# Design review: a minibinder for ribonuclease P protein

The starting design was a 63-residue minibinder that laid a strand and its second helix against the ribonuclease P protein component from Cellvibrionaceae. Nothing here was made or measured; all structures and outcomes were computed.

Target: MKQTSFCRSLRLLNSGDFEQVFNSAAFRISHQHLLLLACHNGRGFPRLGLVIAKKHLRLAVDRNRIKRLSRESFRHAQGKLQDLDLVVLSRNGLDKLSNPEVFSLLDQQWHRLLKKVRQKQSEVSSEQPIKEDVIDSGKNEHKSI

Starting binder: QEDFELSFNEKEMEEEIKKNPGAVGVYIKALKILAELDGDVSKEEMRRQMRLLRKLQRKAAQQ

Predicted structure:
């Protein structure tokens, strides 16, 4: 009873996979340095595709760095990204971010995406569940820089 | 471990279009999305990429 946990299954594999996301881009998260598009895939696991354009990232080392960081960030978030096909598209300036900045940016975009997905799921439900006593544990920050 | 990516490299585009001629439309959609994001779109670069895609489409059709 092993899941087919192969790395290939976590990627968009051909141009048709990208086309499906482009045509069905139910979720669009825009940022100054990248765009995130997503749609549901019905597979029960997420997949990632990348459009890292040479016009935005001139150096091959920068394109390779951004691809690796994107895949690593996606792997860390995959448990939360259930059944979404995702495309990350580069914009100008993405190559100027440090590795920690790229990780932080992507994590923020995953979070924004999931909020939109949850909002959409709530709207499709026939009822609007109103939480009576949700305690948000946004405790005080006691950490200094 | 060759990861597929939607690249605008001429050789990679040609190979993908040979396998799937419909891929031309996918590249066009991606170009439109990228141009929209850039705001101040370079009309020359868009025209150049469109010409290249049409050339590759014609080559694939003659195969």
């Amino acid at each position: 009873m092993k899941q087919t946990s192969f790395c290939r299954s976590l990627r968009l594999l051909n141009s048709g996979d990208f086309e499906q996301v482009f045509n069905s881009a139910a979720f669009r998260i825009s940022h100054q340095h990248l765009l995130l598009l997503a749609c549901h895939n019905g597979r029960g696991f997420p997949r990632l595709g990348l459009v890292i354009a040479k016009k935005h990232l001139r150096l091959a080392v920068d394109r390779n760095r951004i691809k690796r960081l994107s895949r690593e960030s996606f792997r860390h978030a995959q448990g939360k990204l259930q059944d979404l096909d995702l495309v990350v598209l580069s914009r100008n300036g993405l190559d100027k971010l440090s590795n920690p900045e790229v990780f932080s940016l992507l994590d923020q975009q995953w979070h924004r995406l999931l909020k939109k997905v949850r909002q959409k799921q709530s709207e499709v439900s026939s009822e609007q569940p109103i939480k009576e006593d949700v305690i948000d544990s946004g405790k005080n920050e006691h950490k200094s820089i | 471990q060759e990861d597929f990516e939607l690249s605008f490299n001429e050789k990679e585009m040609e190979e993908e279009i040979k396998k799937n001629p419909g891929a031309v439309g996918v590249y066009i959609k991606a170009l439109k999305i990228l141009a929209e994001l850039d705001g101040d779109v370079s009309k020359e670069e868009m025209r150049r990429q469109m010409r290249l895609l049409r050339k590759l489409q014609r080559k694939a059709a003659q195969q």

The binder's Phe4 and Leu6 on the strand, with Val26, Ala30 and Ile33 on the helix, covered a hydrophobic patch around target Phe18 and Phe22. Binder Leu34 and Leu37 rested against target Leu89 and Leu35, respectively. Binder Asp3, Glu5 and Asp38 formed salt bridges with the target's arginines and lysines.

## 1. V26H

V26H was expected to reduce affinity sharply relative to the starting design. Val26 had sat against target Ser15, Phe18, Glu19 and Phe22, and the variant could not be placed reliably. A larger, polar ring probably fitted this space poorly.

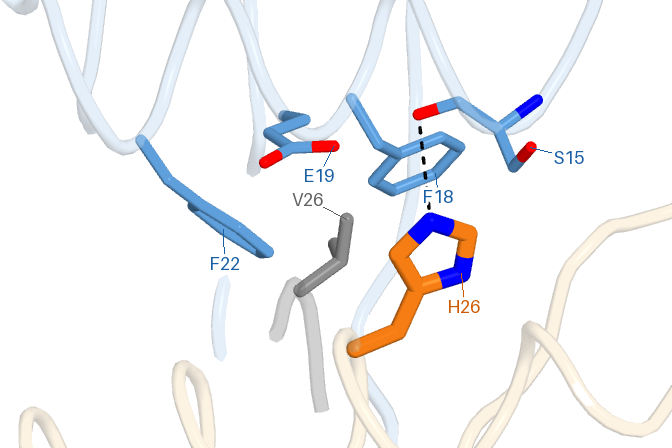
V26H, with the old side chain gray, the new one orange, and target Ser15, Phe18, Glu19 and Phe22 blue. These views use one predicted model apiece and draw its polar contacts as dashes; a bond that most other predictions lack is treated as absent in the text.

## 2. N20Q, V26K and E36R

Together, N20Q, V26K and E36R gave a large predicted loss. No dependable binding pose emerged. Binder Asn20 and Glu36 had only grazed the target, so suspicion fell on placing lysine against target Phe18 and Phe22, although that change was not isolated.

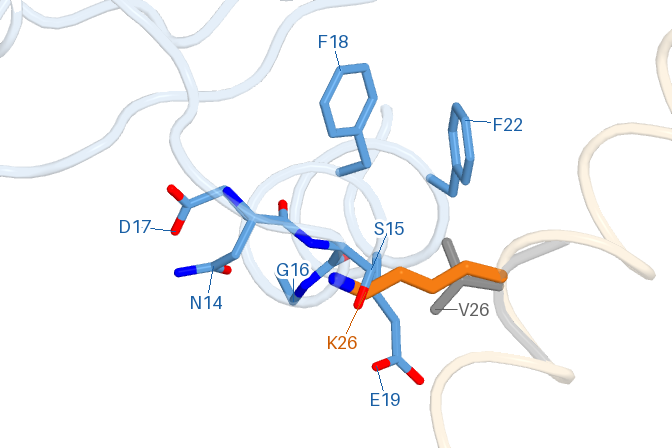
V26K laid onto the earlier pose, near target Ser15, Phe18, Glu19 and Phe22.

## 3. D3E

D3E left predicted affinity about the same and was not kept. Glutamate preserved the salt bridges to target Arg11 and Arg71, suggesting that this loop position tolerated either length of acid.

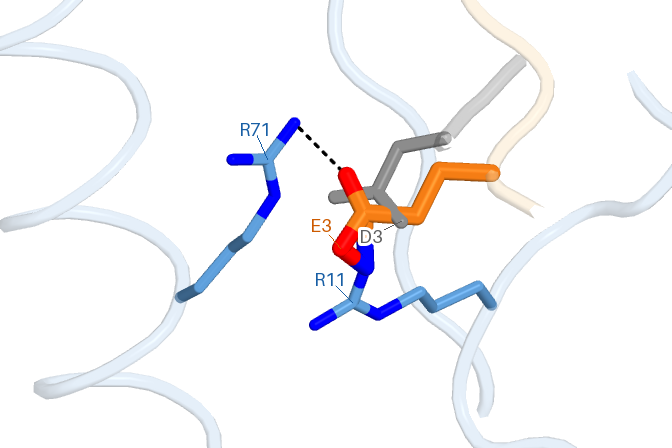
D3E beside target Arg11 and Arg71.

## 4. F4L

F4L was expected to make little difference to binding, so the starting design remained the current lead. Phe4 had touched target Leu13, Asn14, Ser15 and Phe18; leucine kept only Phe18. The pose shifted, and new salt bridges to target Arg63 and Arg91 may have compensated.

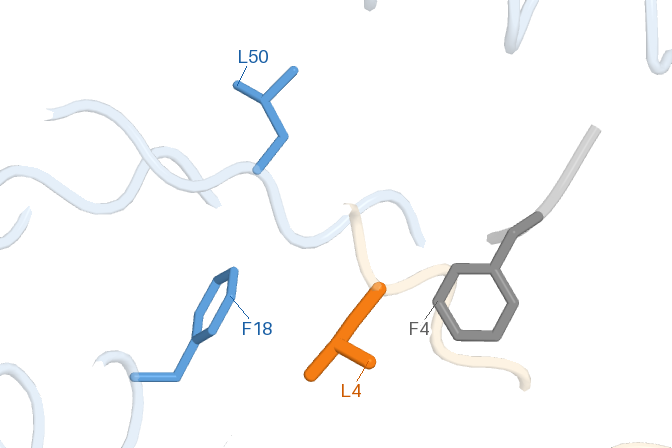
F4L near target Phe18 and Leu50, with the old binder laid onto the new pose.

## 5. L6S and V26H

Combining L6S with V26H was predicted to diminish binding greatly. Both original side chains had covered target Phe18 and Phe22, and the variant's placement was uncertain. V26H alone had already caused a large predicted loss, leaving serine's own effect unknown.

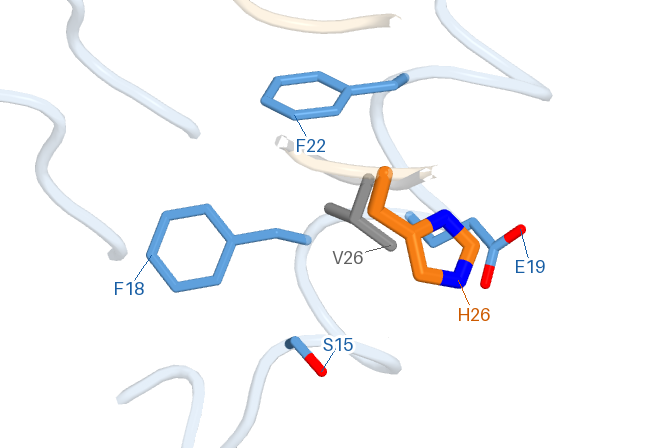
V26H laid onto the earlier pose, near target Ser15, Phe18, Glu19 and Phe22.

## 6. V26I

The V26I variant was expected to be a weaker binder. Isoleucine is hydrophobic and branched like valine, yet no reliable pose resulted. The space beside target Phe18 and Phe22 apparently had little room for even one more carbon.

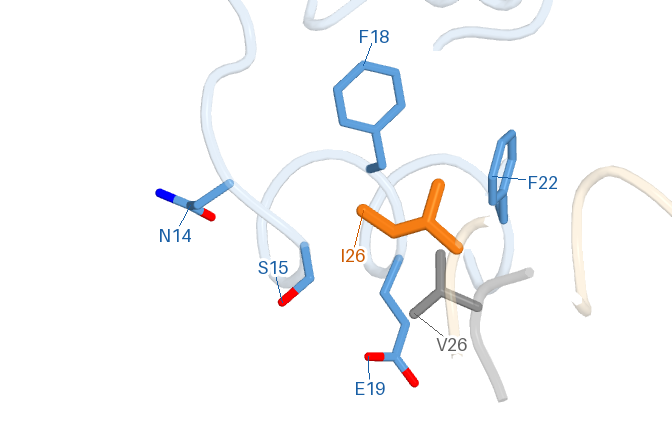
V26I among target Asn14, Ser15, Phe18, Glu19 and Phe22.

## 7. L6F

L6F was expected to enhance affinity and became the current lead. Leu6 had contacted target Phe18, Phe22 and Val51; in a shifted pose, Phe6 lay against target Val51, Ile52 and Ala53. Backbone hydrogen bonds now joined it to target Ile52 and Lys54, and binder Phe4 to target Leu50. This strand pairing plausibly outweighed the lost salt bridge to target Arg11.

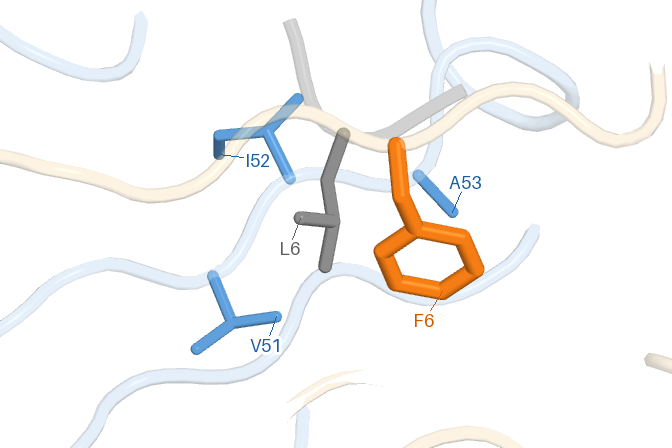
L6F by target Val51, Ile52 and Ala53, with the old binder laid onto the new pose.

## 8. D3L and E45R

D3L with E45R brought a predicted loss against the new lead. Leucine gave up Asp3's salt bridge to target Arg71 and hydrogen bond to the target Leu50 backbone. Arginine gave up Glu45's bridge to target Lys55. Removing either acid could have been responsible.

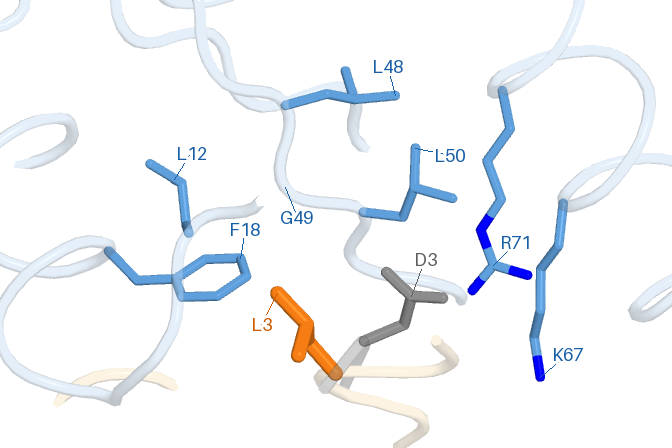
D3L near target Leu50, Lys67 and Arg71.

## 9. S7E and L34Q

S7E and L34Q together were expected to reduce affinity. Glu7 touched target Lys54 as serine had. Gln34 traded leucine's packing against target His56 and Leu89 for a hydrogen bond to the target Ser90 backbone, possibly a poor exchange, though the two changes were not separated.

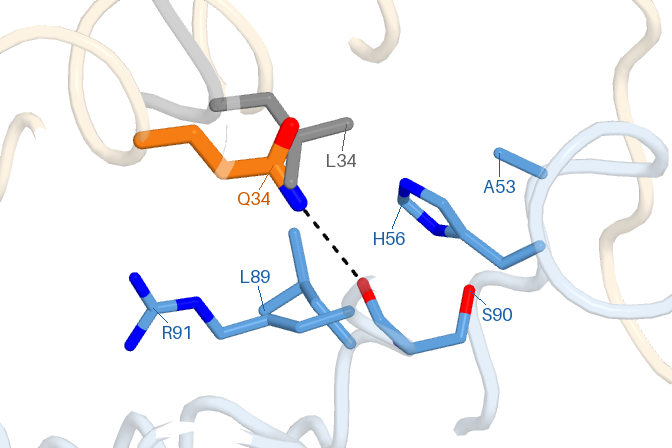
L34Q among target Ala53, His56, Leu89, Ser90 and Arg91.

## 10. D3Q

D3Q was predicted to diminish binding. Glutamine still lay against target Leu50 and touched Arg71, but made neither aspartate's hydrogen bond nor its salt bridge. Polarity without negative charge seemed insufficient here.

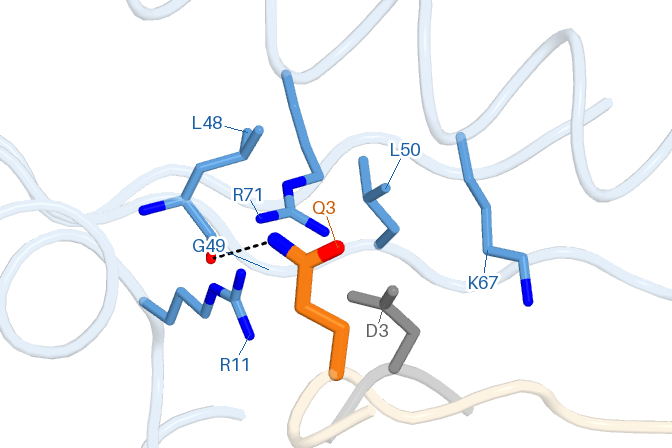
D3Q near target Arg11, Leu50, Lys67 and Arg71.

## 11. F4V, G25K and V26T

A large predicted loss followed F4V, G25K and V26T. The pose shifted, and Val4 lacked Phe4's backbone hydrogen bonds to target Leu50 and Ile52. Lys25 found no lasting partner, while Thr26 stayed against target Ser15 and Phe18. Disrupted strand pairing was a plausible cause, but no single change could be blamed.

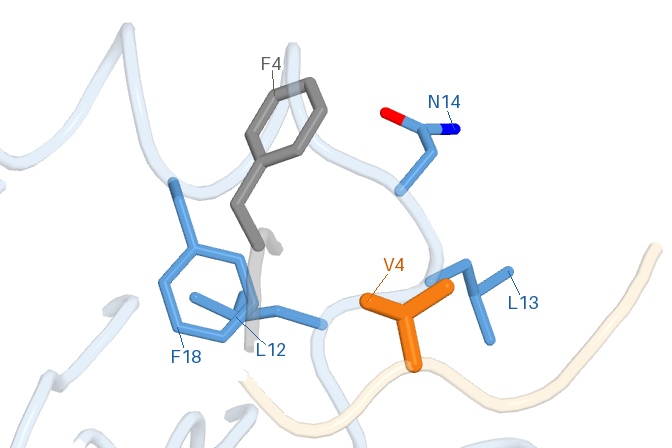
F4V near target Leu13, Asn14 and Phe18, with the old binder laid onto the new pose.

## 12. E5D and D40Q

With E5D and D40Q, the variant was expected to be a weaker binder. Asp5 kept the salt bridge to target Lys67 but lost the one to Arg63. Gln40 lost the bridge to target Arg91 and the backbone hydrogen bond to Lys55. Poorer charge pairing at either site may explain the result.

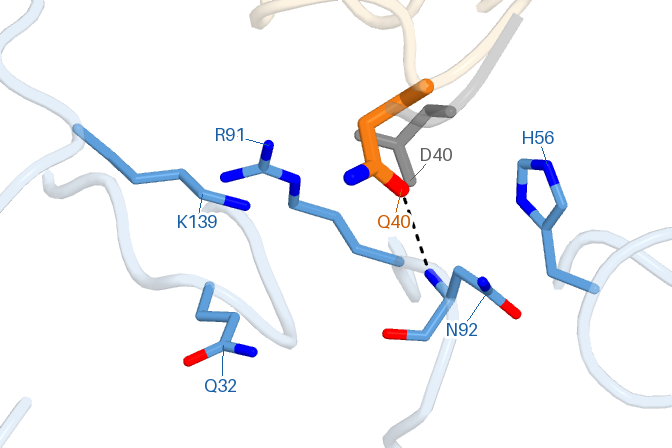
D40Q near target His56, Arg91 and Asn92.

## 13. E5D, L34W and D40E

E5D, L34W and D40E were predicted to boost binding, and all three entered the current lead. Trp34 kept leucine's contacts with target His56 and Leu89, reached Val51, Ile52 and Ala53, and hydrogen-bonded to the Ser90 backbone. Binder Phe6 gave up its packing on that same Val51 to Ala53 stretch.

Asp5 bridged to both target Arg63 and Lys67, and Glu40 hydrogen-bonded to target His56. Unlike glutamine, tryptophan offers a broad hydrophobic face along with its hydrogen bond donor. That may have helped, but the predicted gain belonged to the combination.

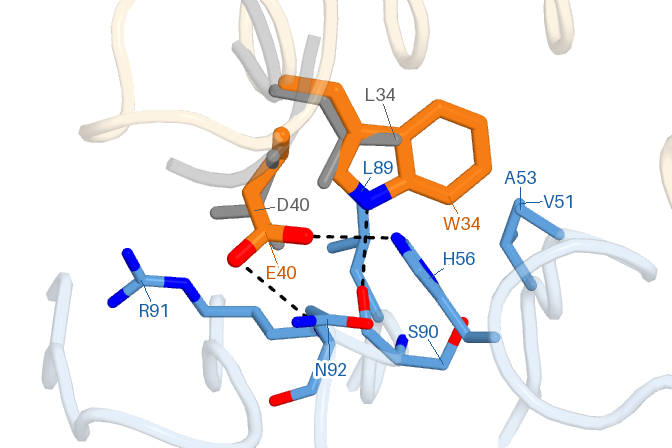
L34W and D40E with target Val51, Ala53, His56, Leu89, Ser90 and Arg91.

## 14. A23I and V26D

A23I plus V26D was expected to reduce affinity severely. The binder had no trustworthy placement. Ala23 had only brushed target Ser15, whereas Val26 had packed against both Ser15 and Phe18, so burying a charge at binder position 26 was the likelier cause.

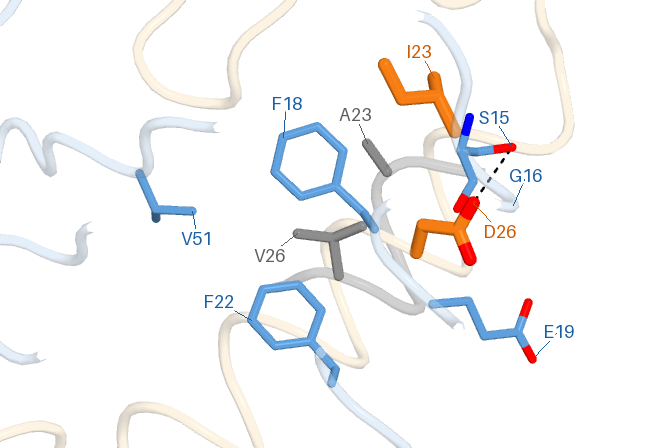
V26D and A23I near target Ser15, Phe18, Glu19 and Phe22.

## 15. F6L and L37Y

F6L with L37Y produced a predicted gain and became the current lead. The restored Leu6 touched target Val51 and kept the backbone bonds to Ile52 and Lys54, so the pairing did not require phenylalanine in this setting. Tyr37 extended leucine's contact with target Arg91 to Ser30 and Leu35. A smaller residue 6 may have suited binder Trp34, and tyrosine covered more surface, but their shares were unresolved.

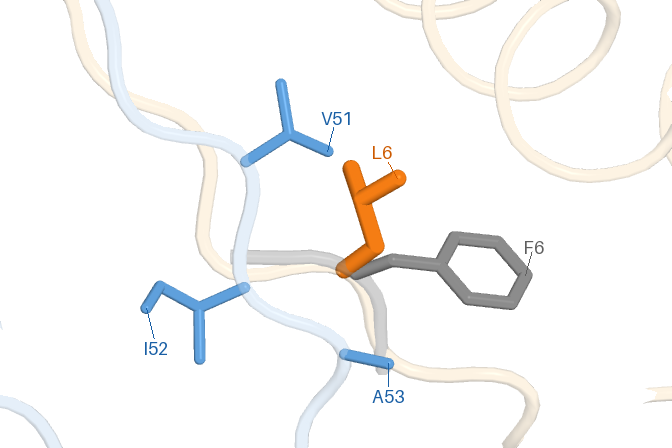
F6L beside target Val51, Ile52 and Ala53.

## 16. F4N

The F4N variant was expected to be a much weaker binder. Asparagine touched only target Leu13, losing the packing against Ser15 and Phe18 and the backbone bonds to Leu50 and Ile52. A sizeable hydrophobic side chain probably helped hold the strand in place.

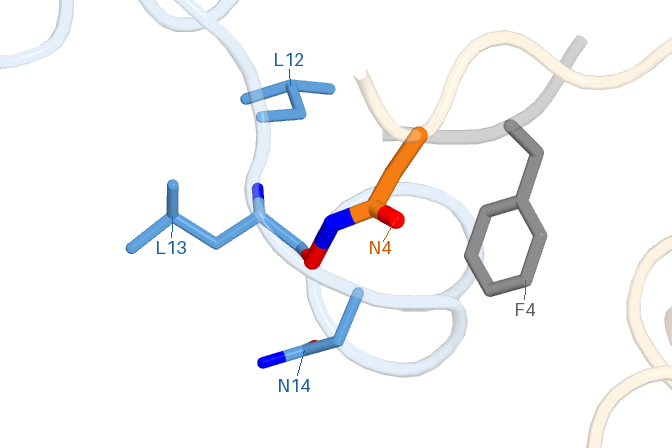
F4N near target Leu12, Leu13 and Asn14, with the old binder laid onto the new pose.

## 17. E12K

E12K was predicted to diminish binding. Glu12, on the binder's first helix, had formed a salt bridge with target Lys54; lysine made no stable contact. The pose shifted and the hydrogen bonds to target Leu50 disappeared, perhaps because attraction to Lys54 had turned into repulsion.

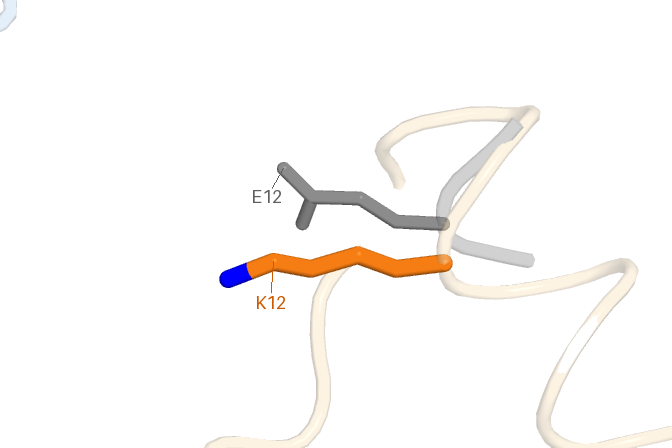
E12K with the old binder laid onto the new pose and no target residue close enough to draw.

## The final design and what the target wants

Variant 15 was the best overall and was expected to be a much stronger binder than the start, with a confidently modelled interface. It carried E5D, L34W, L37Y and D40E, with position 6 back at leucine.

Final binder: QEDFDLSFNEKEMEEEIKKNPGAVGVYIKALKIWAEYDGEVSKEEMRRQMRLLRKLQRKAAQQ

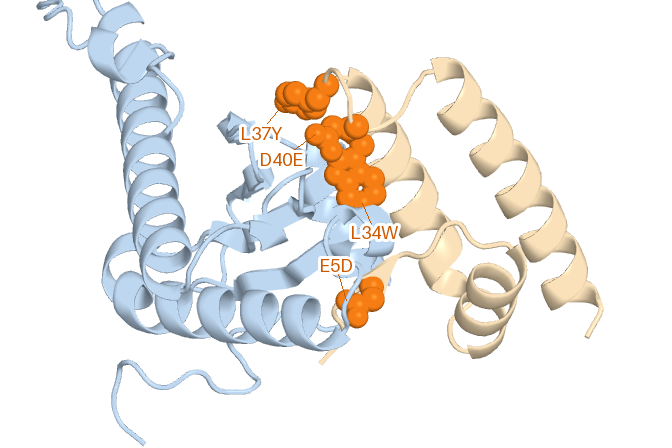
The final complex, with the target pale blue, the binder pale orange and side chains that differ from the start as orange spheres.

The predictions favored a binder strand whose positions 4 and 6 paired with the backbone of target Leu50, Ile52 and Lys54. Position 4 suited phenylalanine against target Phe18, though leucine was tolerated in the starting design. Position 6 supported the pairing as phenylalanine or, in the final setting, leucine. Binder position 26 favored compact, hydrophobic valine. Tryptophan at 34 and tyrosine at 37 broadened the packing, although each arrived with other changes.

Around this core, the predictions favored acids: binder Asp3 facing target Arg71, Asp5 facing Arg63 and Lys67, Glu12 facing Lys54, and Glu40 facing His56 and Arg91. They argued against removing these charges, most directly at binder positions 3 and 12, against a small polar residue at 4, and against extra bulk or charge at 26.